# Interface swaps in a minibinder against the Drosophila E2-24 kDa UBC domain

Target sequence: TSAKRIQKELAEITLDPPPNCSAGPKGDNLYEWVSTILGPPGSVYEGGVFFLDIHFSPEYPFKPPKVTFRTRIYHCNINSQGVICLDILKDNWSPALTISKVLLSICSLLTDCNPADPLVGSIATQYLQNREEHDRIARLWTKRYAT

Starting binder sequence: SLRGAVLYFLYLMARVTLGGLERHRNLGEPFSFAKARRNLLFIAAALHIFGNPEERKESRRLRRAAEEERPSEEMAREFIAIIERMMAD

Predicted complex (target, then binder):
Amino acid sequence: TSAKRIQKELAEITLDPPPNCSAGPKGDNLYEWVSTILGPPGSVYEGGVFFLDIHFSPEYPFKPPKVTFRTRIYHCNINSQGVICLDILKDNWSPALTISKVLLSICSLLTDCNPADPLVGSIATQYLQNREEHDRIARLWTKRYAT
Amino acid sequence: SLRGAVLYFLYLMARVTLGGLERHRNLGEPFSFAKARRNLLFIAAALHIFGNPEERKESRRLRRAAEEERPSEEMAREFIAIIERMMAD
Repeated sequence: TSAKRIQKELAEITLDPPPNCSAGPKGDNLYEWVSTILGPPGSVYEGGVFFLDIHFSPEYPFKPPKVTFRTRIYHCNINSQGVICLDILKDNWSPALTISKVLLSICSLLTDCNPADPLVGSIATQYLQNREEHDRIARLWTKRYAT
Repeated sequence: SLRGAVLYFLYLMARVTLGGLERHRNLGEPFSFAKARRNLLFIAAALHIFGNPEERKESRRLRRAAEEERPSEEMAREFIAIIERMMAD
């Protein structure tokens, strides 16, 4: 069942969390989690602590979890509502994936954004055409909202 | 609450670290000190977000300890102690 799968994933992520991540139920509802992700070392998000909301449907793992940023972040693939543009959260989801792998993919997206398929076009344009200014603003937002 | 949930998972992470150190000492089980260091540094960073000025000072001391010293049972217990105090608030 979805509940058994989620309980198994909870035990596994508690005992062996992915690098710089933690996650688990927000309260009594097994289907509603929070996650903490540390900004990847060497990235413009370094030093930031980011909180995410995770929602599992009753059809999990056959449907992807809904994962959104709670903490504001300056990123071309993450909009002001915290929506994340990442293929494994939609059309490329597989029941073989786990929340640990999703969190690792999000960390990878923070390290290397995808400006070719942006969610926030203005940030993507800036990333491609004025990287120095993009990185300055991203570091400013990290200090302002994630510390 | 977000704070309560996060503190609880940091607590569990610190407890898992302590347990691994204890089993390594008592039973010779394999243990990754590099992974333990990474996890303790993560805990320190996350605690800093929620800490009052004194708790932030303590979290900075613990971060430095985890950066400079090999993870130990004593170090893990110090992390557990600050998290327990913060959860009691």

The target is the UBC core domain of the ubiquitin-conjugating enzyme E2-24 kDa from Drosophila melanogaster. The site spans a sheet face carrying target S22, V34, T36, L38, V49 and F51, nearby loops, and a helix bearing T14 and L15. The 89-residue binder meets it with helices 1 and 2.

All structures and binding outcomes here are computed, not measured. Each trial applies one or more swaps to the parent, the best design so far.

## 1. I49→L

Binder I49, on helix 2, rests against target V49, F51 and T147. The predicted affinity with I49→L trails the parent's by a wide margin, so isoleucine stays. The variant cannot be placed reliably on the target, which leaves no contacts to explain why so conservative a swap costs so much.

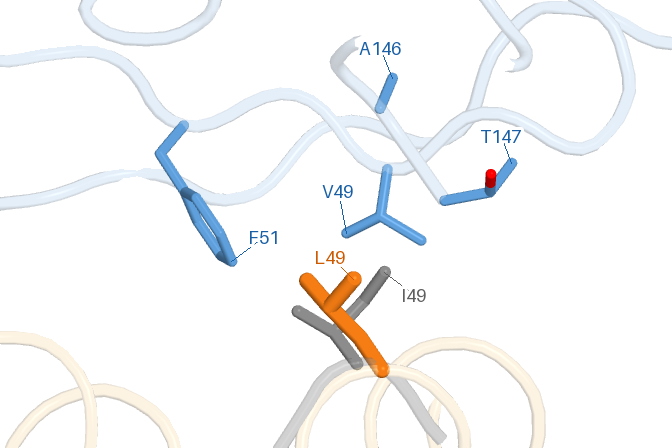
Binder I49→L beside target V49, F51 and T147, with the old side chain gray, the new one orange and target residues blue. Dashes in these pictures mark polar contacts in a single prediction; only those that persist from model to model count as bonds in the text.

## 2. F9→H

Binder F9, on helix 1, lies over target A23, G24 and P25. For predicted binding, F9→H is beneficial, and the variant becomes the parent. Histidine still covers A23 and G24 and hydrogen-bonds to the P25 backbone. Small residues leave a strand's backbone accessible, which probably rewards a side chain able to bond to it.

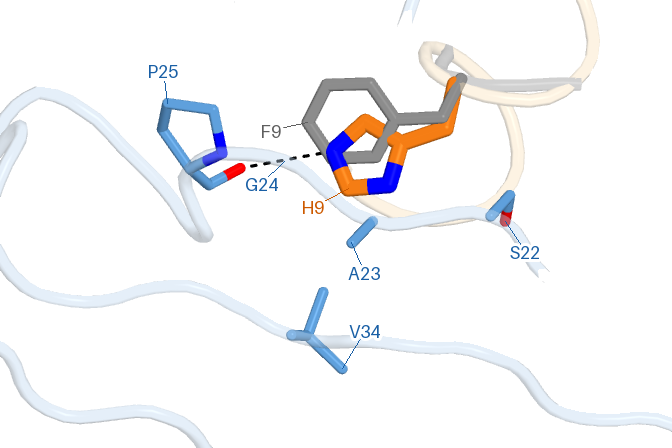
Binder F9→H beside target A23, G24 and P25.

## 3. H9→Q

Binder H9 touches target A23 and G24 and bonds to the P25 backbone. Think of H9→Q as an upgrade to modelled binding; it is carried forward. Glutamine lies along target S22, A23 and G24, hydrogen-bonding to S22 and to the backbone of A23, G24 and V34. Its flexible amide both donates and accepts hydrogen bonds, which may suit these strands.

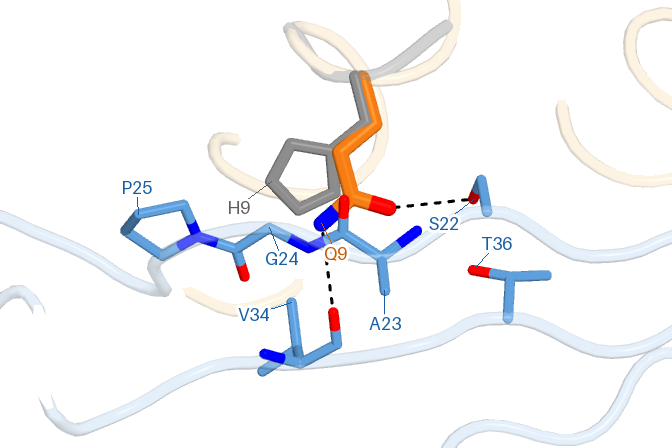
Binder H9→Q beside target S22, A23, G24 and V34.

## 4. A5→D + I49→Y

Binder A5, on helix 1, touches target K26, while binder I49 meets target V49, F51 and T147. The computed affinity with both swaps slightly exceeds the parent's, and both are kept.

Aspartate stays against K26, whose charge complements its own, and adds a hydrogen bond to the target G27 backbone. Tyrosine keeps isoleucine's partners and also reaches target A146. Either could supply the small gain, but neither is tried alone on this parent.

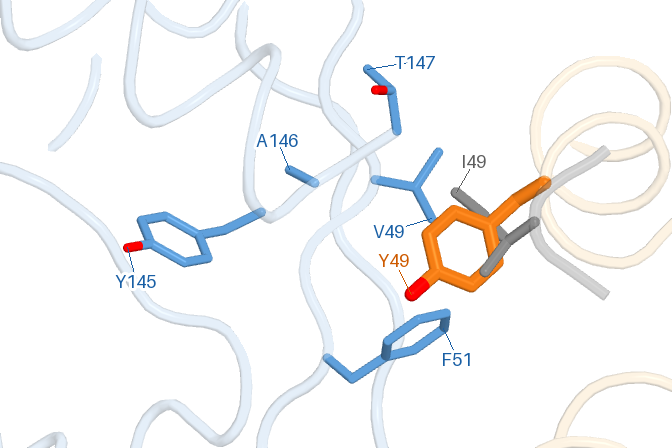
Binder I49→Y beside target V49, F51, A146 and T147.

## 5. Y49→H

Binder Y49 spans target V49, F51, A146 and T147. Y49→H is predicted to be inconsequential for binding, and the parent stands. The smaller ring keeps only V49 and F51, while binder V6 picks up target V34. Reaching the target's last two residues therefore seems to matter little.

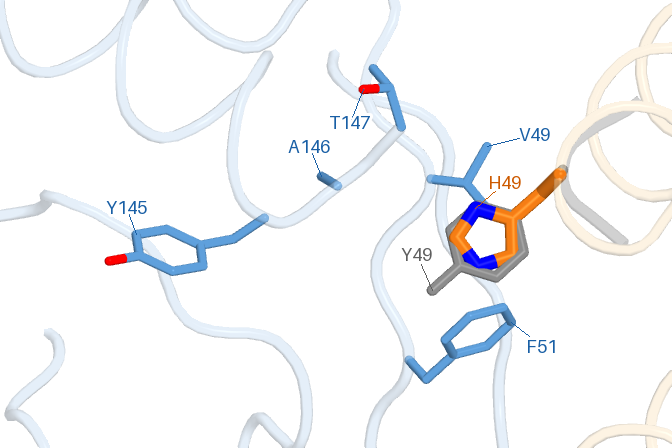
Binder Y49→H beside target V49, F51, A146 and T147.

## 6. F42→W

Binder F42, on helix 2, sits among target N20, C21, S22, T36 and L38. F42→W amounts to a large downgrade in predicted binding and is dropped. Tryptophan gains a hydrogen bond to the N20 backbone but loses T36; elsewhere, binder V6 meets target V34. The larger ring probably fits this spot less well, and the added contacts do not compensate.

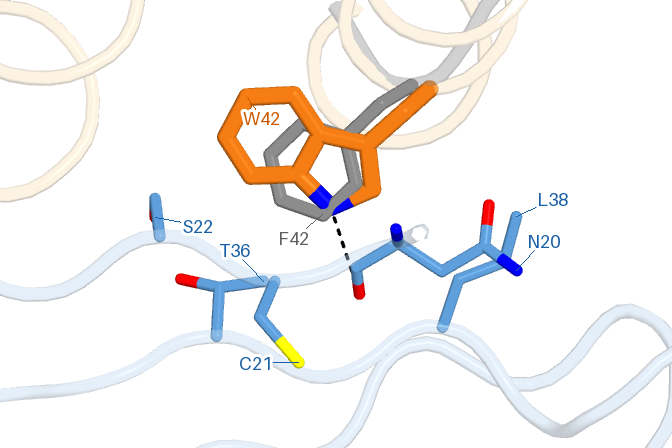
Binder F42→W among target N20, C21, S22, T36 and L38.

## 7. L2→F

Binder L2, at the start of helix 1, leans on target V34, F51 and R70. The expected affinity with L2→F about equals the parent's, so leucine remains. Phenylalanine touches the same residues, and binder V6 again reaches target V34. Either hydrophobic side chain appears to cover this patch adequately.

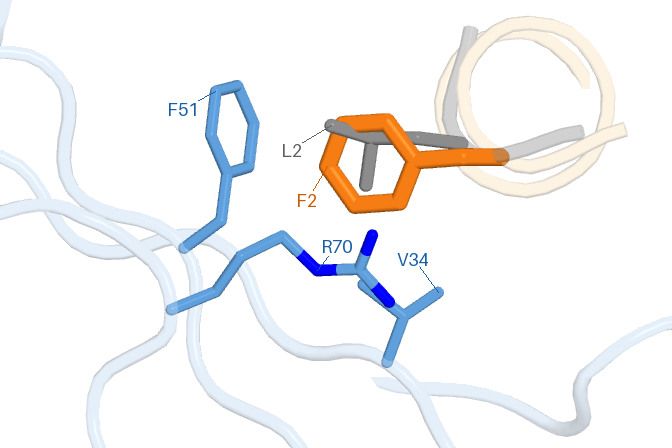
Binder L2→F beside target V34, F51 and R70.

## 8. N39→S

Binder N39, on helix 2, only grazes target P17. For modelled binding, N39→S makes little difference and is not kept. Serine has no lasting contact with the target. Nearby, binder K35 settles against target D16, while binder R38 leaves target P19. Position 39 probably contributes little with either residue.

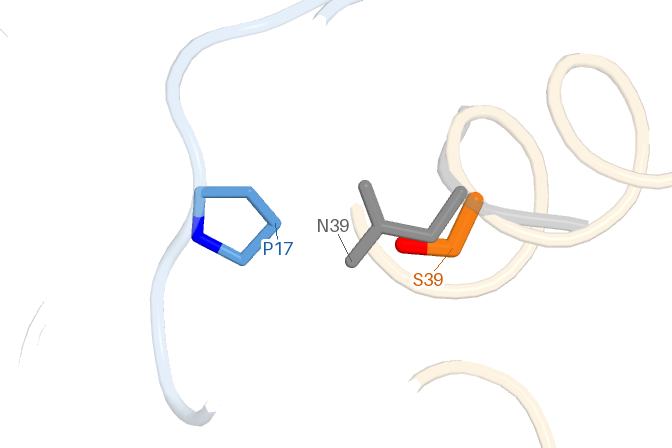
Binder N39→S near target P17.

## 9. V6→T

Binder V6, on helix 1, contacts target F51. Think of V6→T as neutral for predicted binding; the parent keeps valine. Threonine just brushes target V34, T36 and F51. It has nearly valine's size and branching, which may be why its hydroxyl is tolerated.

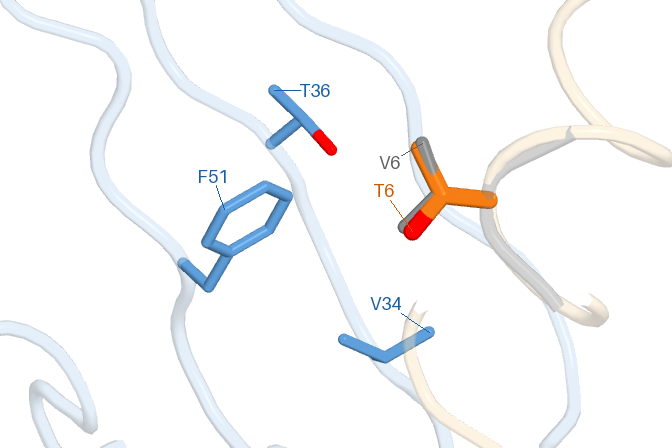
Binder V6→T beside target V34, T36 and F51.

## 10. Y49→L

The parent's Y49 covers target V49, F51, A146 and T147. The computed affinity with Y49→L roughly matches the parent's, and tyrosine stays. Leucine holds all those partners except A146. Binder F42 gains target I37, and binder A45 loses target L38.

The same leucine fares far worse in trial 1, so it cannot simply be unsuited to this position. The parent now carries D5 and Q9, whose hydrogen bonds may make the interface more forgiving.

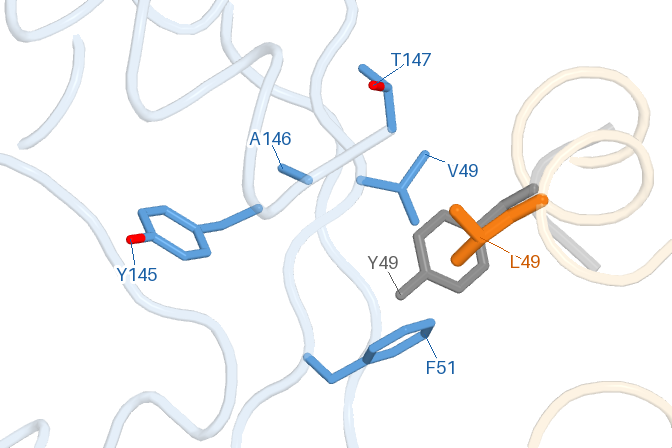
Binder Y49→L beside target V49, F51, A146 and T147.

## 11. V6→R

Binder V6 sits against the ring of target F51. V6→R is predicted to be very harmful to binding and is discarded. No dependable model of the complex emerges. A plausible reading is that a long, charged side chain cannot fit against this largely nonpolar patch, where compact valine and threonine can.

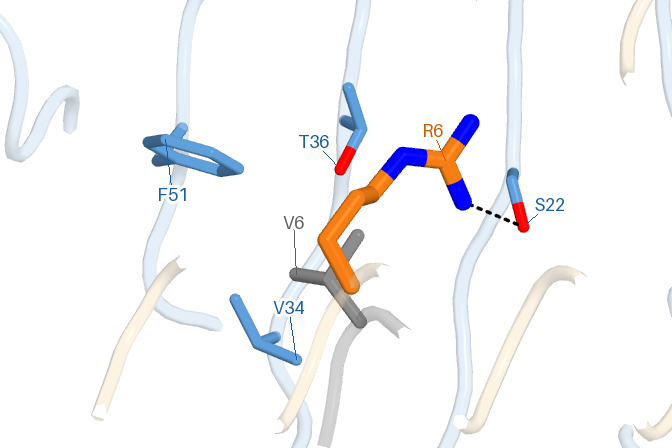
Binder V6→R near target S22, V34, T36 and F51.

## 12. Q9→H

In this parent, binder Q9 hydrogen-bonds to target S22 and the backbone of A23 and V34. Q9→H counts as neutral for modelled binding, so glutamine remains. Histidine again covers target A23 and G24 and bonds to the P25 backbone. Binder V6 replaces binder L2 on target V34, and binder M13 reaches target S22.

Glutamine's advantage in trial 3 does not recur with D5 and Y49 present, perhaps because these neighbors compensate.

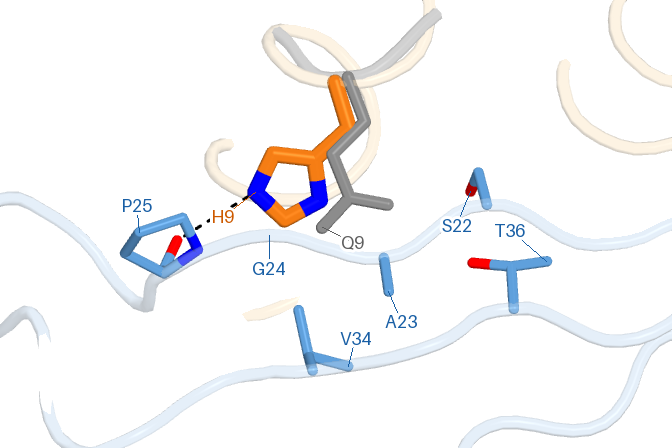
Binder Q9→H beside target S22, A23, G24, P25 and V34.

## 13. A45→F

Binder A45, on helix 2, touches target L38. The predicted affinity with A45→F is about level with the parent's, and alanine stays. Phenylalanine finds no partner beyond L38, although binder V6 and M13 gain target V34 and S22, respectively. There seems to be room for bulk here but little reward for it.

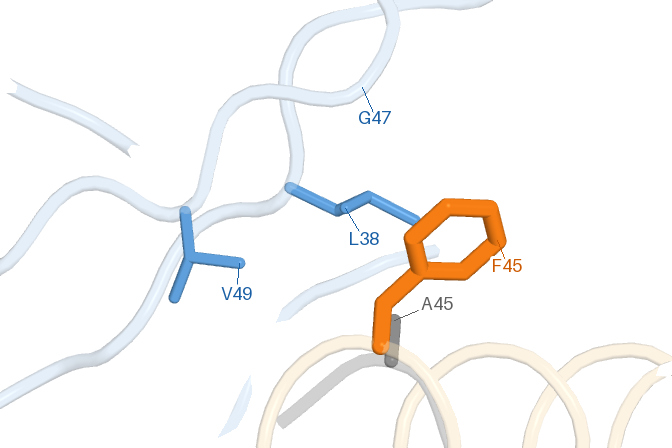
Binder A45→F beside target L38, G47 and V49.

## 14. Q9→W

Binder Q9 runs along target S22, A23 and G24 and also bonds to the V34 backbone. For expected binding, Q9→W is of little consequence, and the parent is unchanged. Tryptophan contacts target L10, G24 and P25 and hydrogen-bonds to the P25 backbone.

Binder V6, M13 and F42 gain target V34, S22 and I37, respectively, while binder L2 loses target V34 and binder L12 loses target T14. These shifts may cancel out. Like histidine and glutamine, tryptophan offers a hydrogen-bond donor that phenylalanine lacks.

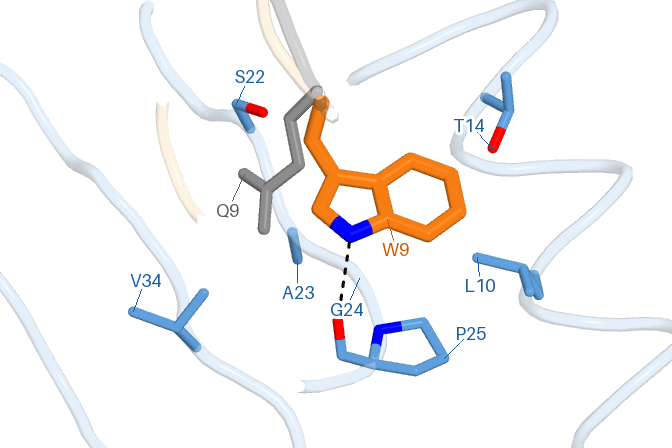
Binder Q9→W beside target L10, S22, A23, G24 and P25.

## The resulting design and what the target wants

The best design carries A5→D + F9→Q + I49→Y. It is predicted to bind far better than the start, and its interface is modelled with confidence.

Final sequence: SLRGDVLYQLYLMARVTLGGLERHRNLGEPFSFAKARRNLLFIAAALHYFGNPEERKESRRLRRAAEEERPSEEMAREFIAIIERMMAD

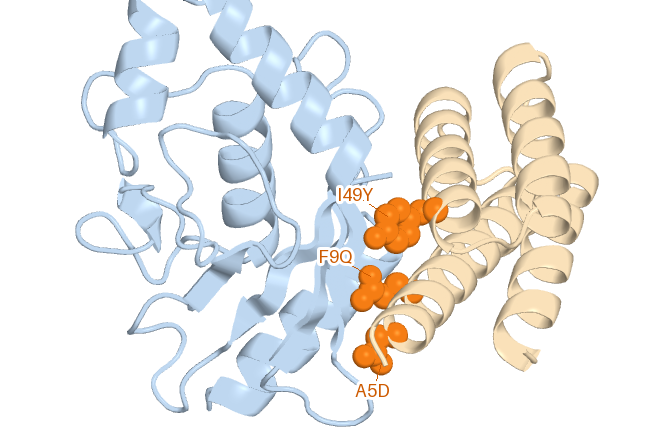
The final complex, with the target pale blue, the binder pale orange and side chains that differ from the start as orange spheres.

On binder helix 1, the predictions favor a side chain at position 9 that hydrogen-bonds to the target backbone around A23 to P25. Glutamine does this, and histidine and tryptophan do about as well in the final background. Position 6 suits a compact valine or threonine, and position 2 accepts leucine or phenylalanine. Aspartate at 5 fits beside target K26 and G27, though its own contribution is unresolved.

On helix 2, they favor phenylalanine at 42, against target N20 to S22, T36 and L38. Binder position 49 covers target V49 and F51, with tyrosine, histidine and leucine comparable once D5 and Q9 are present. The swaps at binder 39 and 45 change little. The contacts of binder L12, M13, V16, R38 and F50, and the salt bridge from binder K35 to target D16, are not tested directly.

The predictions argue against arginine at binder position 6, tryptophan at 42, and leucine at 49 in the otherwise unchanged starting binder.